The target is the molybdopterin synthase sulfur carrier subunit: MTVRVLAFARLRELLGFGERRVGIAEPATIDGLWDLLAAASPQLAPLRASTRFARNGELVPSATALRDGDEIALMPPVGGG

The starting binder is a nanobody (VHH) of 120 residues: QVQLVESGGGLVQAGGSLRLSCAASGFDLSTSYTGWYRQAPGKQRELVAAIIGEKGTIYADFVEGRFTISRGNAKNTVYLQMNSLSVEDTAVYYCATRDIKDKPSPPAYWGQGTQVTVSS

Backbone model:
Amino acid sequence: MTVRVLAFARLRELLGFGERRVGIAEPATIDGLWDLLAAASPQLAPLRASTRFARNGELVPSATALRDGDEIALMPPVGGG
Amino acid sequence: QVQLVESGGGLVQAGGSLRLSCAASGFDLSTSYTGWYRQAPGKQRELVAAIIGEKGTIYADFVEGRFTISRGNAKNTVYLQMNSLSVEDTAVYYCATRDIKDKPSPPAYWGQGTQVTVSS
């Protein structure tokens, strides 16, 4: 399946993109997507607990299942930290 | 000793296809982040596609379904199948890799690059 990932602030810097299409094997959750991205950019791993997720514009838990064509926003904590 | 050997670049007419190969020695691509990057003259190098171990793949938005990254584990080779090429795809294409366990930084190992030129 393919999802569109939106990354902001520090997550955008660590990933090297603000928006990207990501292929992931079914079945997948936002947790699975995070693990894929953290494998691509290991500096993401420490940010997991402070990152919030939106699926198609709505805040969701990380256990939320992905569907083909979903838009997933990765929202880091704001401010200096 | 880690080596990445790129091949498959060349001149192709718009609408055509190319398949790039990145053969690795001294490094197991099945447990690695491996990406194809491109750099056109006057532009910054940008990610085209990456394959991350057995976890999945990432594509730049501009790929729009035209390119497919894959890995042949028996040959320790990562491929980029490039279809429906346009003049805007003209660039030097680089293969780059690092171990999934390594800290994030630019990939540790880079190939020499292969020129892809798309003529109208």

The site on the target combines a strand, running from Glu19 to Ile24, with the helical residues Asp35, Leu36, Leu37, Ala39, Ala40 and Pro42 and the loop residues Ala25 and Ser41. Numbering is sequential along each chain and follows no antibody scheme. All structures and binding effects described here are computed, and none is measured.

Each step applies one or more substitutions to the baseline, the best design so far. The first baseline is the starting nanobody, which has no reliable modelled position on the target.

## Step 1: position 52

Changing the binder's isoleucine 52 to arginine, in CDR2, is predicted to impair binding. A branched hydrophobic side chain gives way to a long, positively charged one. Neither version is placed on the target with confidence, so there are no contacts to explain the result. Ile52 stays.

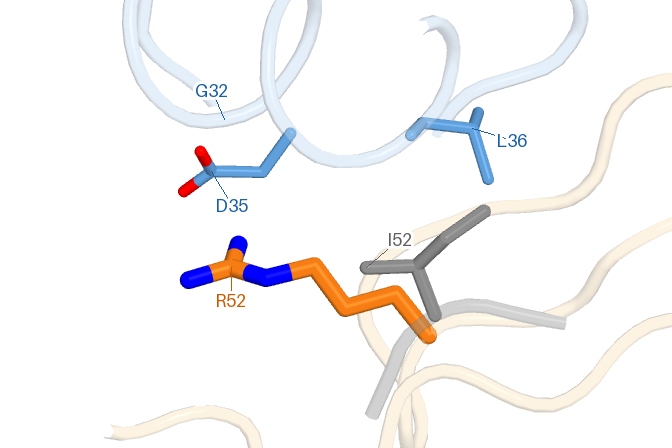
Isoleucine 52 to arginine, with the old binder laid onto the new pose, the old side chain in gray, the new one in orange, and target Gly32, Asp35 and Leu36 in blue. In every panel, a dashed line is a polar contact in that particular model; the text goes by what most predictions agree on, which may be fewer bonds.

## Step 2: position 56

The substitution of glycine 56 to leucine, also in CDR2, scores below the baseline. Leucine adds bulk and restricts the backbone, but the pose is uncertain both before and after, and neither effect can be tied to the interface. The starting design remains the baseline.

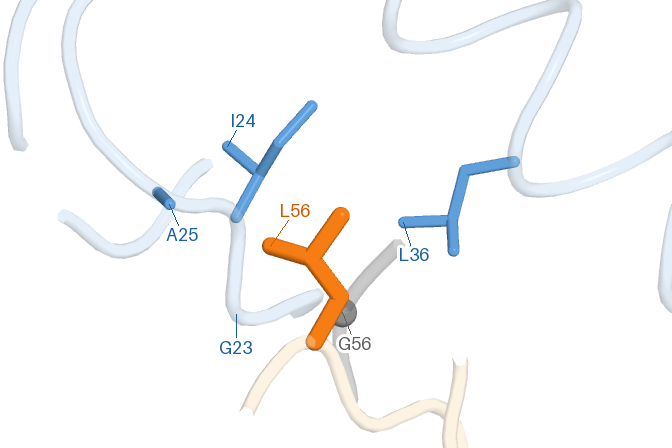
Glycine 56 to leucine, shown with target Gly23, Ile24, Ala25 and Leu36.

## Step 3: positions 55 and 104

Together, lysine 55 to leucine in CDR2 and proline 104 to glutamate in CDR3 are predicted to improve binding. The nanobody now takes up a defined position, in which its Leu55 rests against target Leu36 and its Glu104 makes no consistent contact with the target.

Pairing leucines buries nonpolar surface without the cost of desolvating a lysine charge, which makes Leu55 a plausible contributor. However, removing a proline could also reshape CDR3, and neither substitution is tested alone. Both enter the baseline.

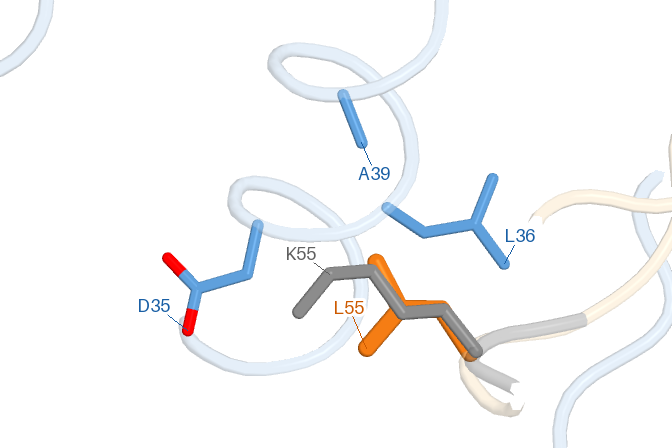
Lysine 55 to leucine, shown with target Asp35, Leu36 and Ala39.

## Step 4: position 56

In CDR2, glycine 56 to asparagine is computed to be strongly unfavorable. The baseline's Gly56 grazes target Gly23, Ile24 and Leu36, where the strand and the helix lie side by side. With asparagine, the binder no longer has a dependable pose. There may be too little room for a side chain here, or the loop may need a backbone shape that glycine adopts most easily. Gly56 is kept.

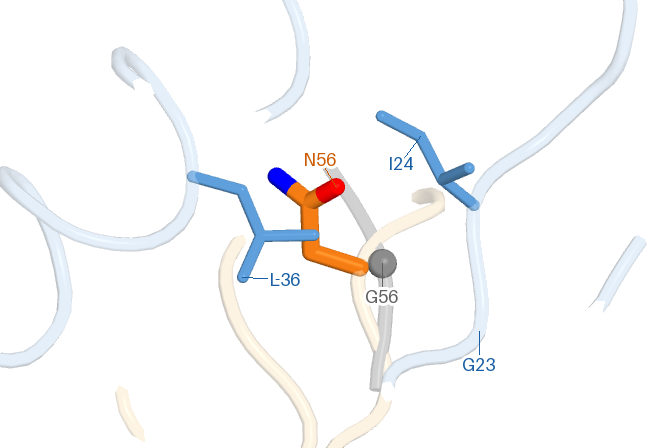
Glycine 56 to asparagine, with the variant laid onto the earlier design's pose beside target Gly23, Ile24 and Leu36.

## Step 5: position 103

Predicted binding is essentially unchanged by lysine 103 to threonine in CDR3. The lysine only brushes target Pro42, whereas the shorter, branched threonine sits against it. The closer contact brings no clear net gain, and the baseline keeps Lys103.

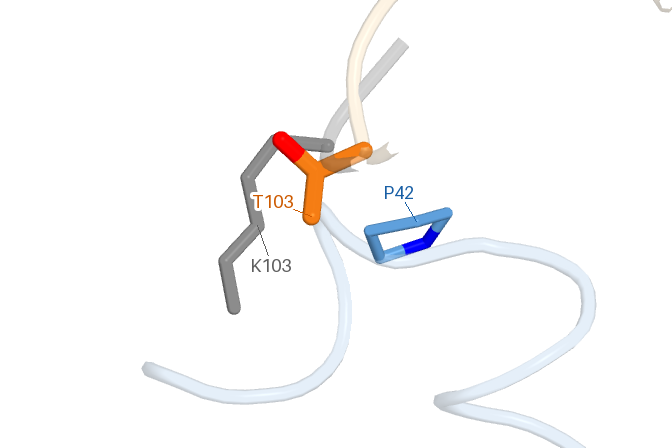
Lysine 103 to threonine, shown with target Pro42.

## Step 6: position 59

The CDR2 substitution tyrosine 59 to phenylalanine is predicted to strengthen binding. Either residue forms a main-chain hydrogen bond with the backbone of target Arg21, an interaction that does not need the tyrosine hydroxyl. Next door, binder Ile58 loses its packing against target Val22.

These contacts do not account for the gain. One possibility is that the ring settles more easily without a polar hydroxyl to satisfy. Phe59 is carried forward.

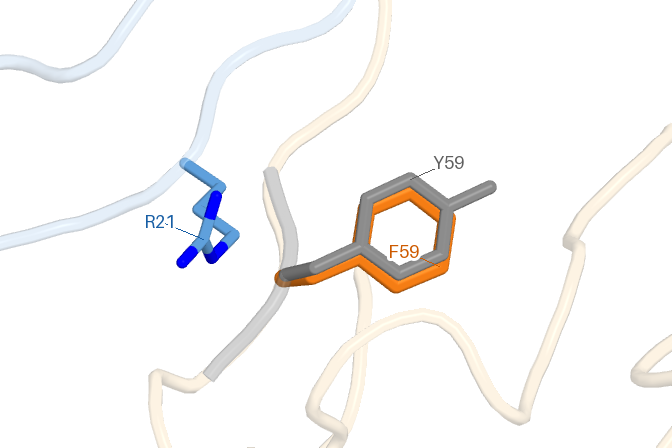
Tyrosine 59 to phenylalanine, shown with target Arg21.

## Step 7: positions 59 and 100

A variant combining phenylalanine 59 to tryptophan in CDR2 with isoleucine 100 to arginine in CDR3 scores far below the baseline. Beforehand, binder Phe59 pairs with the backbone of target Arg21, and binder Ile100 lies against target Ala39. Afterwards the nanobody cannot be placed reliably.

The larger ring could disturb the strand pairing, and a charged arginine seems a poor partner for an alanine methyl group. Either or both may be responsible, and neither is kept.

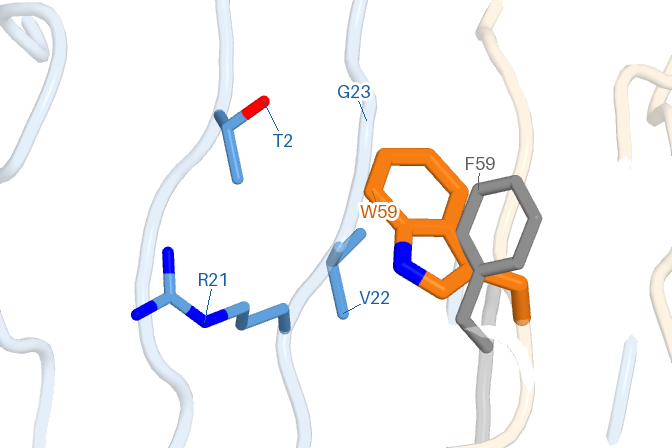
Phenylalanine 59 to tryptophan, shown with target Thr2, Arg21, Val22 and Gly23.

## Step 8: position 106

Proline 106 to leucine, in CDR3, is computed to be favorable. Neither residue has a persistent contact with the target, and the interface changes appear in CDR2. Binder Thr57 gains a hydrogen bond to the backbone of target Gly23, while binder Ile52 gives up its packing against target Ala39.

The effect therefore seems indirect. Releasing the proline's constraint on CDR3 may let the nanobody sit a little differently along the target strand. Leu106 joins the baseline.

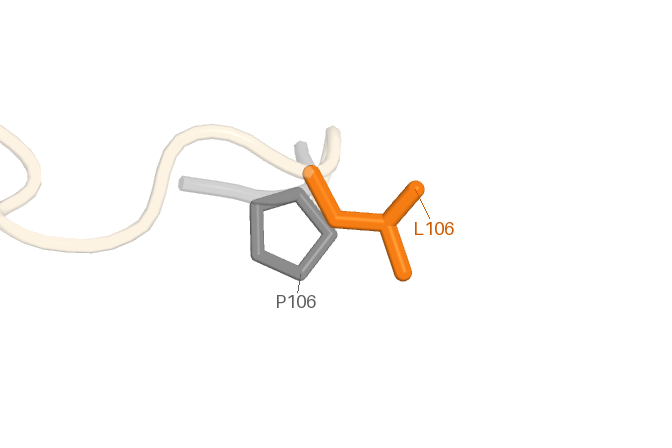
Proline 106 to leucine, with no target residue close enough to be drawn.

## Step 9: position 33

In CDR1, tyrosine 33 to isoleucine is predicted to weaken binding. The tyrosine lies against target Ala40, whereas the isoleucine meets Ala39 instead. Binder Ile52 also loses its contact with Ala40. This suggests that the broad aromatic ring both covers that alanine and helps position Ile52, in a way that a smaller aliphatic group does not. Tyr33 stays.

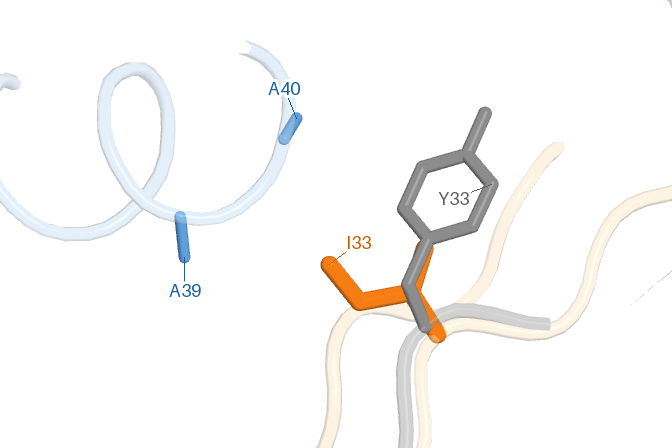
Tyrosine 33 to isoleucine, shown with target Ala39 and Ala40.

## Step 10: position 56

Changing glycine 56 to tyrosine in CDR2 is predicted to impair binding severely. The glycine makes only glancing contact with target Gly23 and Leu36, and the tyrosine variant has no trustworthy pose. Light contact evidently need not mean spare room: a ring here probably keeps CDR2 from approaching the strand. The baseline is unchanged.

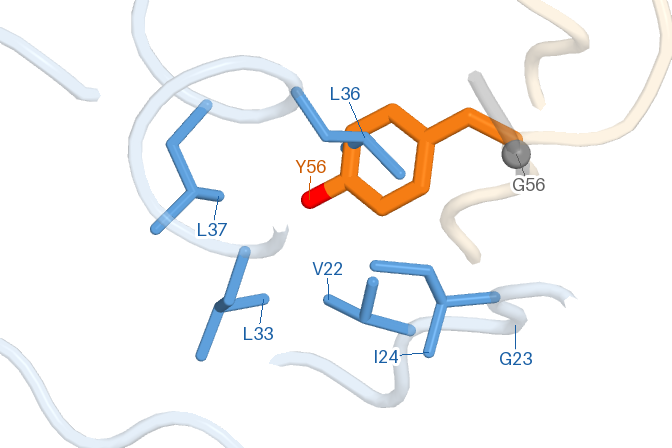
Glycine 56 to tyrosine, with the variant laid onto the earlier design's pose among target Val22, Gly23, Ile24, Leu33, Leu36 and Leu37.

## Step 11: positions 56 and 100

The pairing of glycine 56 to serine in CDR2 with isoleucine 100 to leucine in CDR3 is computed to be highly unfavorable. In the baseline, Gly56 skims target Gly23 and Leu36, and Ile100 leans on target Ala39. The variant's position on the target is unresolved.

Both changes are chemically modest. The earlier results at position 56 cast suspicion on serine, but leucine's different branching could matter too, and this step cannot separate them. Both are dropped.

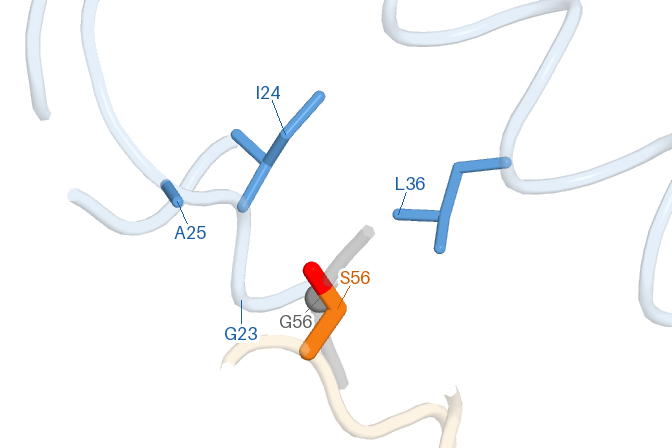
Glycine 56 to serine, shown with target Gly23, Ile24, Ala25 and Leu36.

## Step 12: position 98

With arginine 98 to lysine in CDR3, the design scores below the baseline. The arginine hydrogen-bonds to the backbone of target Ala39 and Ala40. Lysine makes only marginal contact with those residues and Pro42, and binder Ile52 again loses its packing against Ala40.

Because the positive charge is preserved, geometry is the likelier cause. Arginine's flat guanidinium group can reach neighboring carbonyl oxygens, such as those exposed at a helix end, more readily than lysine's amino group can. Arg98 is retained.

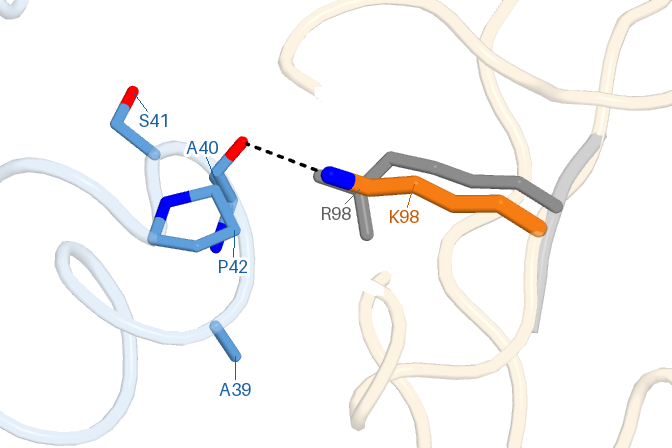
Arginine 98 to lysine, shown with target Ala39, Ala40, Ser41 and Pro42.

## Step 13: positions 56 and 98

Glycine 56 to valine in CDR2 and arginine 98 to glutamate in CDR3 are jointly predicted to weaken binding greatly. No credible pose remains. Valine puts a branched side chain where glycine lay close to target Gly23 and Leu36, and a glutamate carboxylate cannot donate the hydrogen bonds that arginine made to target Ala39 and Ala40. Each is a reasonable cause, though their shares are unknown. The baseline takes neither.

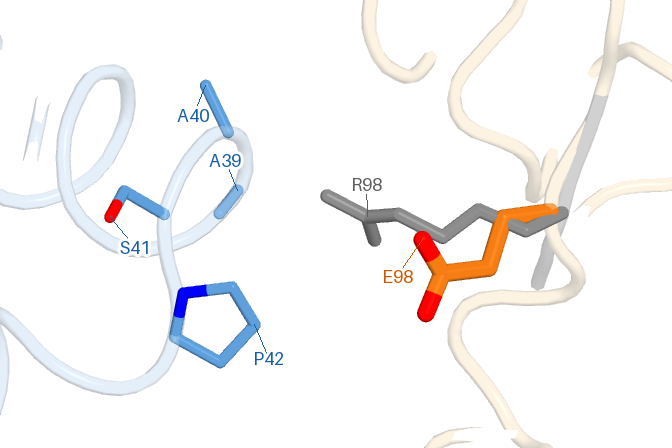
Arginine 98 to glutamate, with the variant laid onto the earlier design's pose beside target Ala39, Ala40, Ser41 and Pro42.

## Step 14: position 56

On its own, glycine 56 to glutamate in CDR2 scores far below the baseline. The light contacts with target Gly23 and Leu36 give way to an uncertain placement. Burying a charge could be costly, but uncharged asparagine and tyrosine also fare very poorly, so crowding or backbone strain is the more general explanation. Gly56 stays.

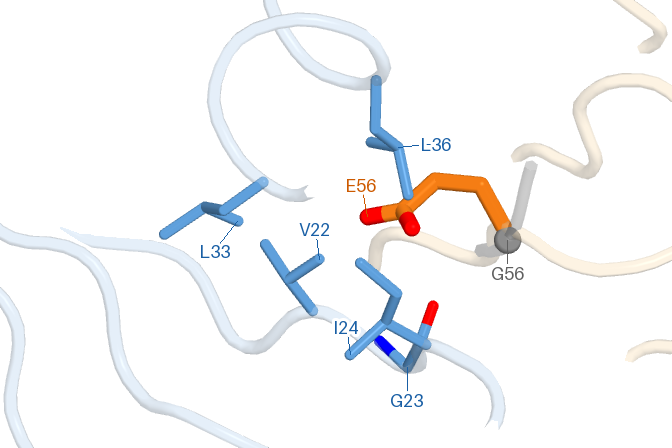
Glycine 56 to glutamate, with the variant laid onto the earlier design's pose among target Val22, Gly23, Ile24, Leu33 and Leu36.

## Step 15: positions 33 and 52

Combining tyrosine 33 to tryptophan in CDR1 with isoleucine 52 to valine in CDR2 is predicted to impair binding sharply. Tryptophan keeps the contact that tyrosine had with target Ala40. Isoleucine spanned target Leu36 and Ala40, but the shorter valine reaches only Leu36.

A gap in the hydrophobic packing may contribute, as may the bulkier ring. The small change in contacts does not fully explain so large a drop, and neither substitution is isolated. Tyr33 and Ile52 remain.

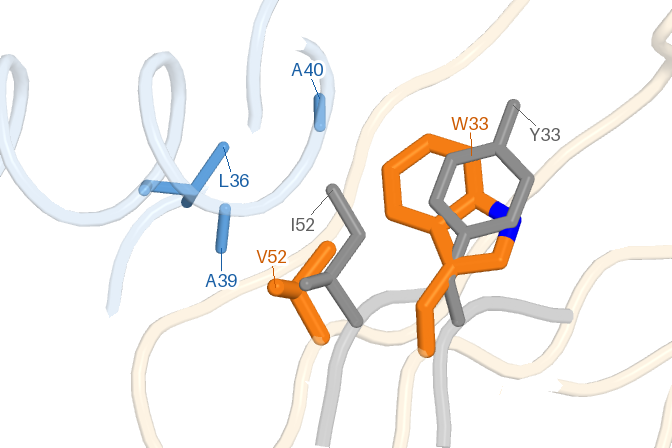
Isoleucine 52 to valine and tyrosine 33 to tryptophan, shown with target Leu36, Ala39 and Ala40.

## Step 16: position 102

Aspartate 102 to alanine, in CDR3, scores about level with the baseline. Either side chain only just reaches target Pro42, which suggests that the carboxylate contributes little at this edge of the interface. The baseline keeps Asp102.

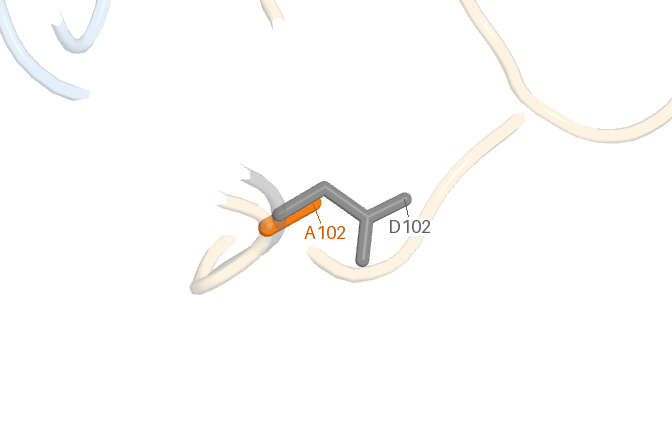
Aspartate 102 to alanine, with no target residue near enough to be drawn.

## The final design

The best design overall is the baseline set in step 8: QVQLVESGGGLVQAGGSLRLSCAASGFDLSTSYTGWYRQAPGKQRELVAAIIGELGTIFADFVEGRFTISRGNAKNTVYLQMNSLSVEDTAVYYCATRDIKDKESLPAYWGQGTQVTVSS

It carries lysine 55 to leucine, tyrosine 59 to phenylalanine, proline 104 to glutamate and proline 106 to leucine. It scores far above the starting nanobody, and its interface is predicted with moderate confidence.

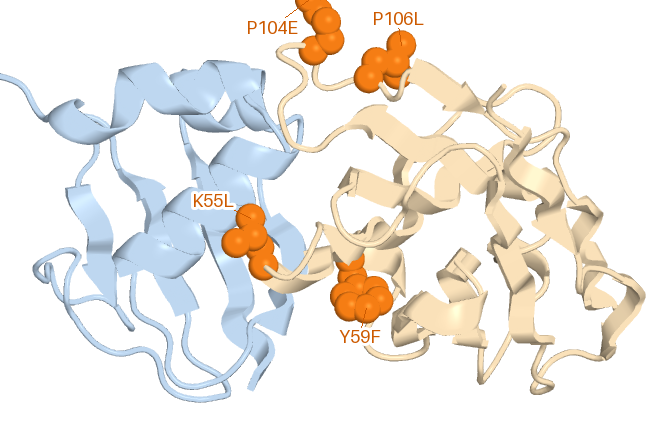
The whole final complex, with the target in pale blue, the binder in pale orange and the side chains that differ from the start as orange spheres.

## What this target wants from a binder

Along the target strand, the predictions favor backbone pairing with CDR2. Binder Thr57 bonds with target Gly23, and binder Phe59 with target Arg21, with phenylalanine preferred to tyrosine. Between them, Ile58 lies against target Arg20 and Leu36. Glycine is favored at binder position 56, where every variant with a side chain scores lower, whether substituted alone or in a pair.

Over the target helix, the predictions favor closely fitting hydrophobic and aromatic side chains from the binder: Leu55 on Leu36, Ile52 across Leu36 and Ala40, Tyr33 on Ala40 and Ile100 on Ala39. Binder Arg98 adds hydrogen bonds to the helix backbone that lysine does not reproduce. Elsewhere in CDR3, leucine is preferred to proline at position 106 despite having no steady contact, and the substitutions tried at 102 and 103 make little difference. The binder's framework Asp61 sits near the like-charged target Glu19, a possible repulsion that no step tests.

The predictions argue against any replacement of Gly56 tried here, against isoleucine at position 33 and against giving up Arg98. They also disfavor arginine at 52, though only in a design without a reliable pose. Tryptophan at 33 or 59, valine at 52 and arginine or leucine at 100 call for caution, since each appears only in a pair computed to be strongly unfavorable.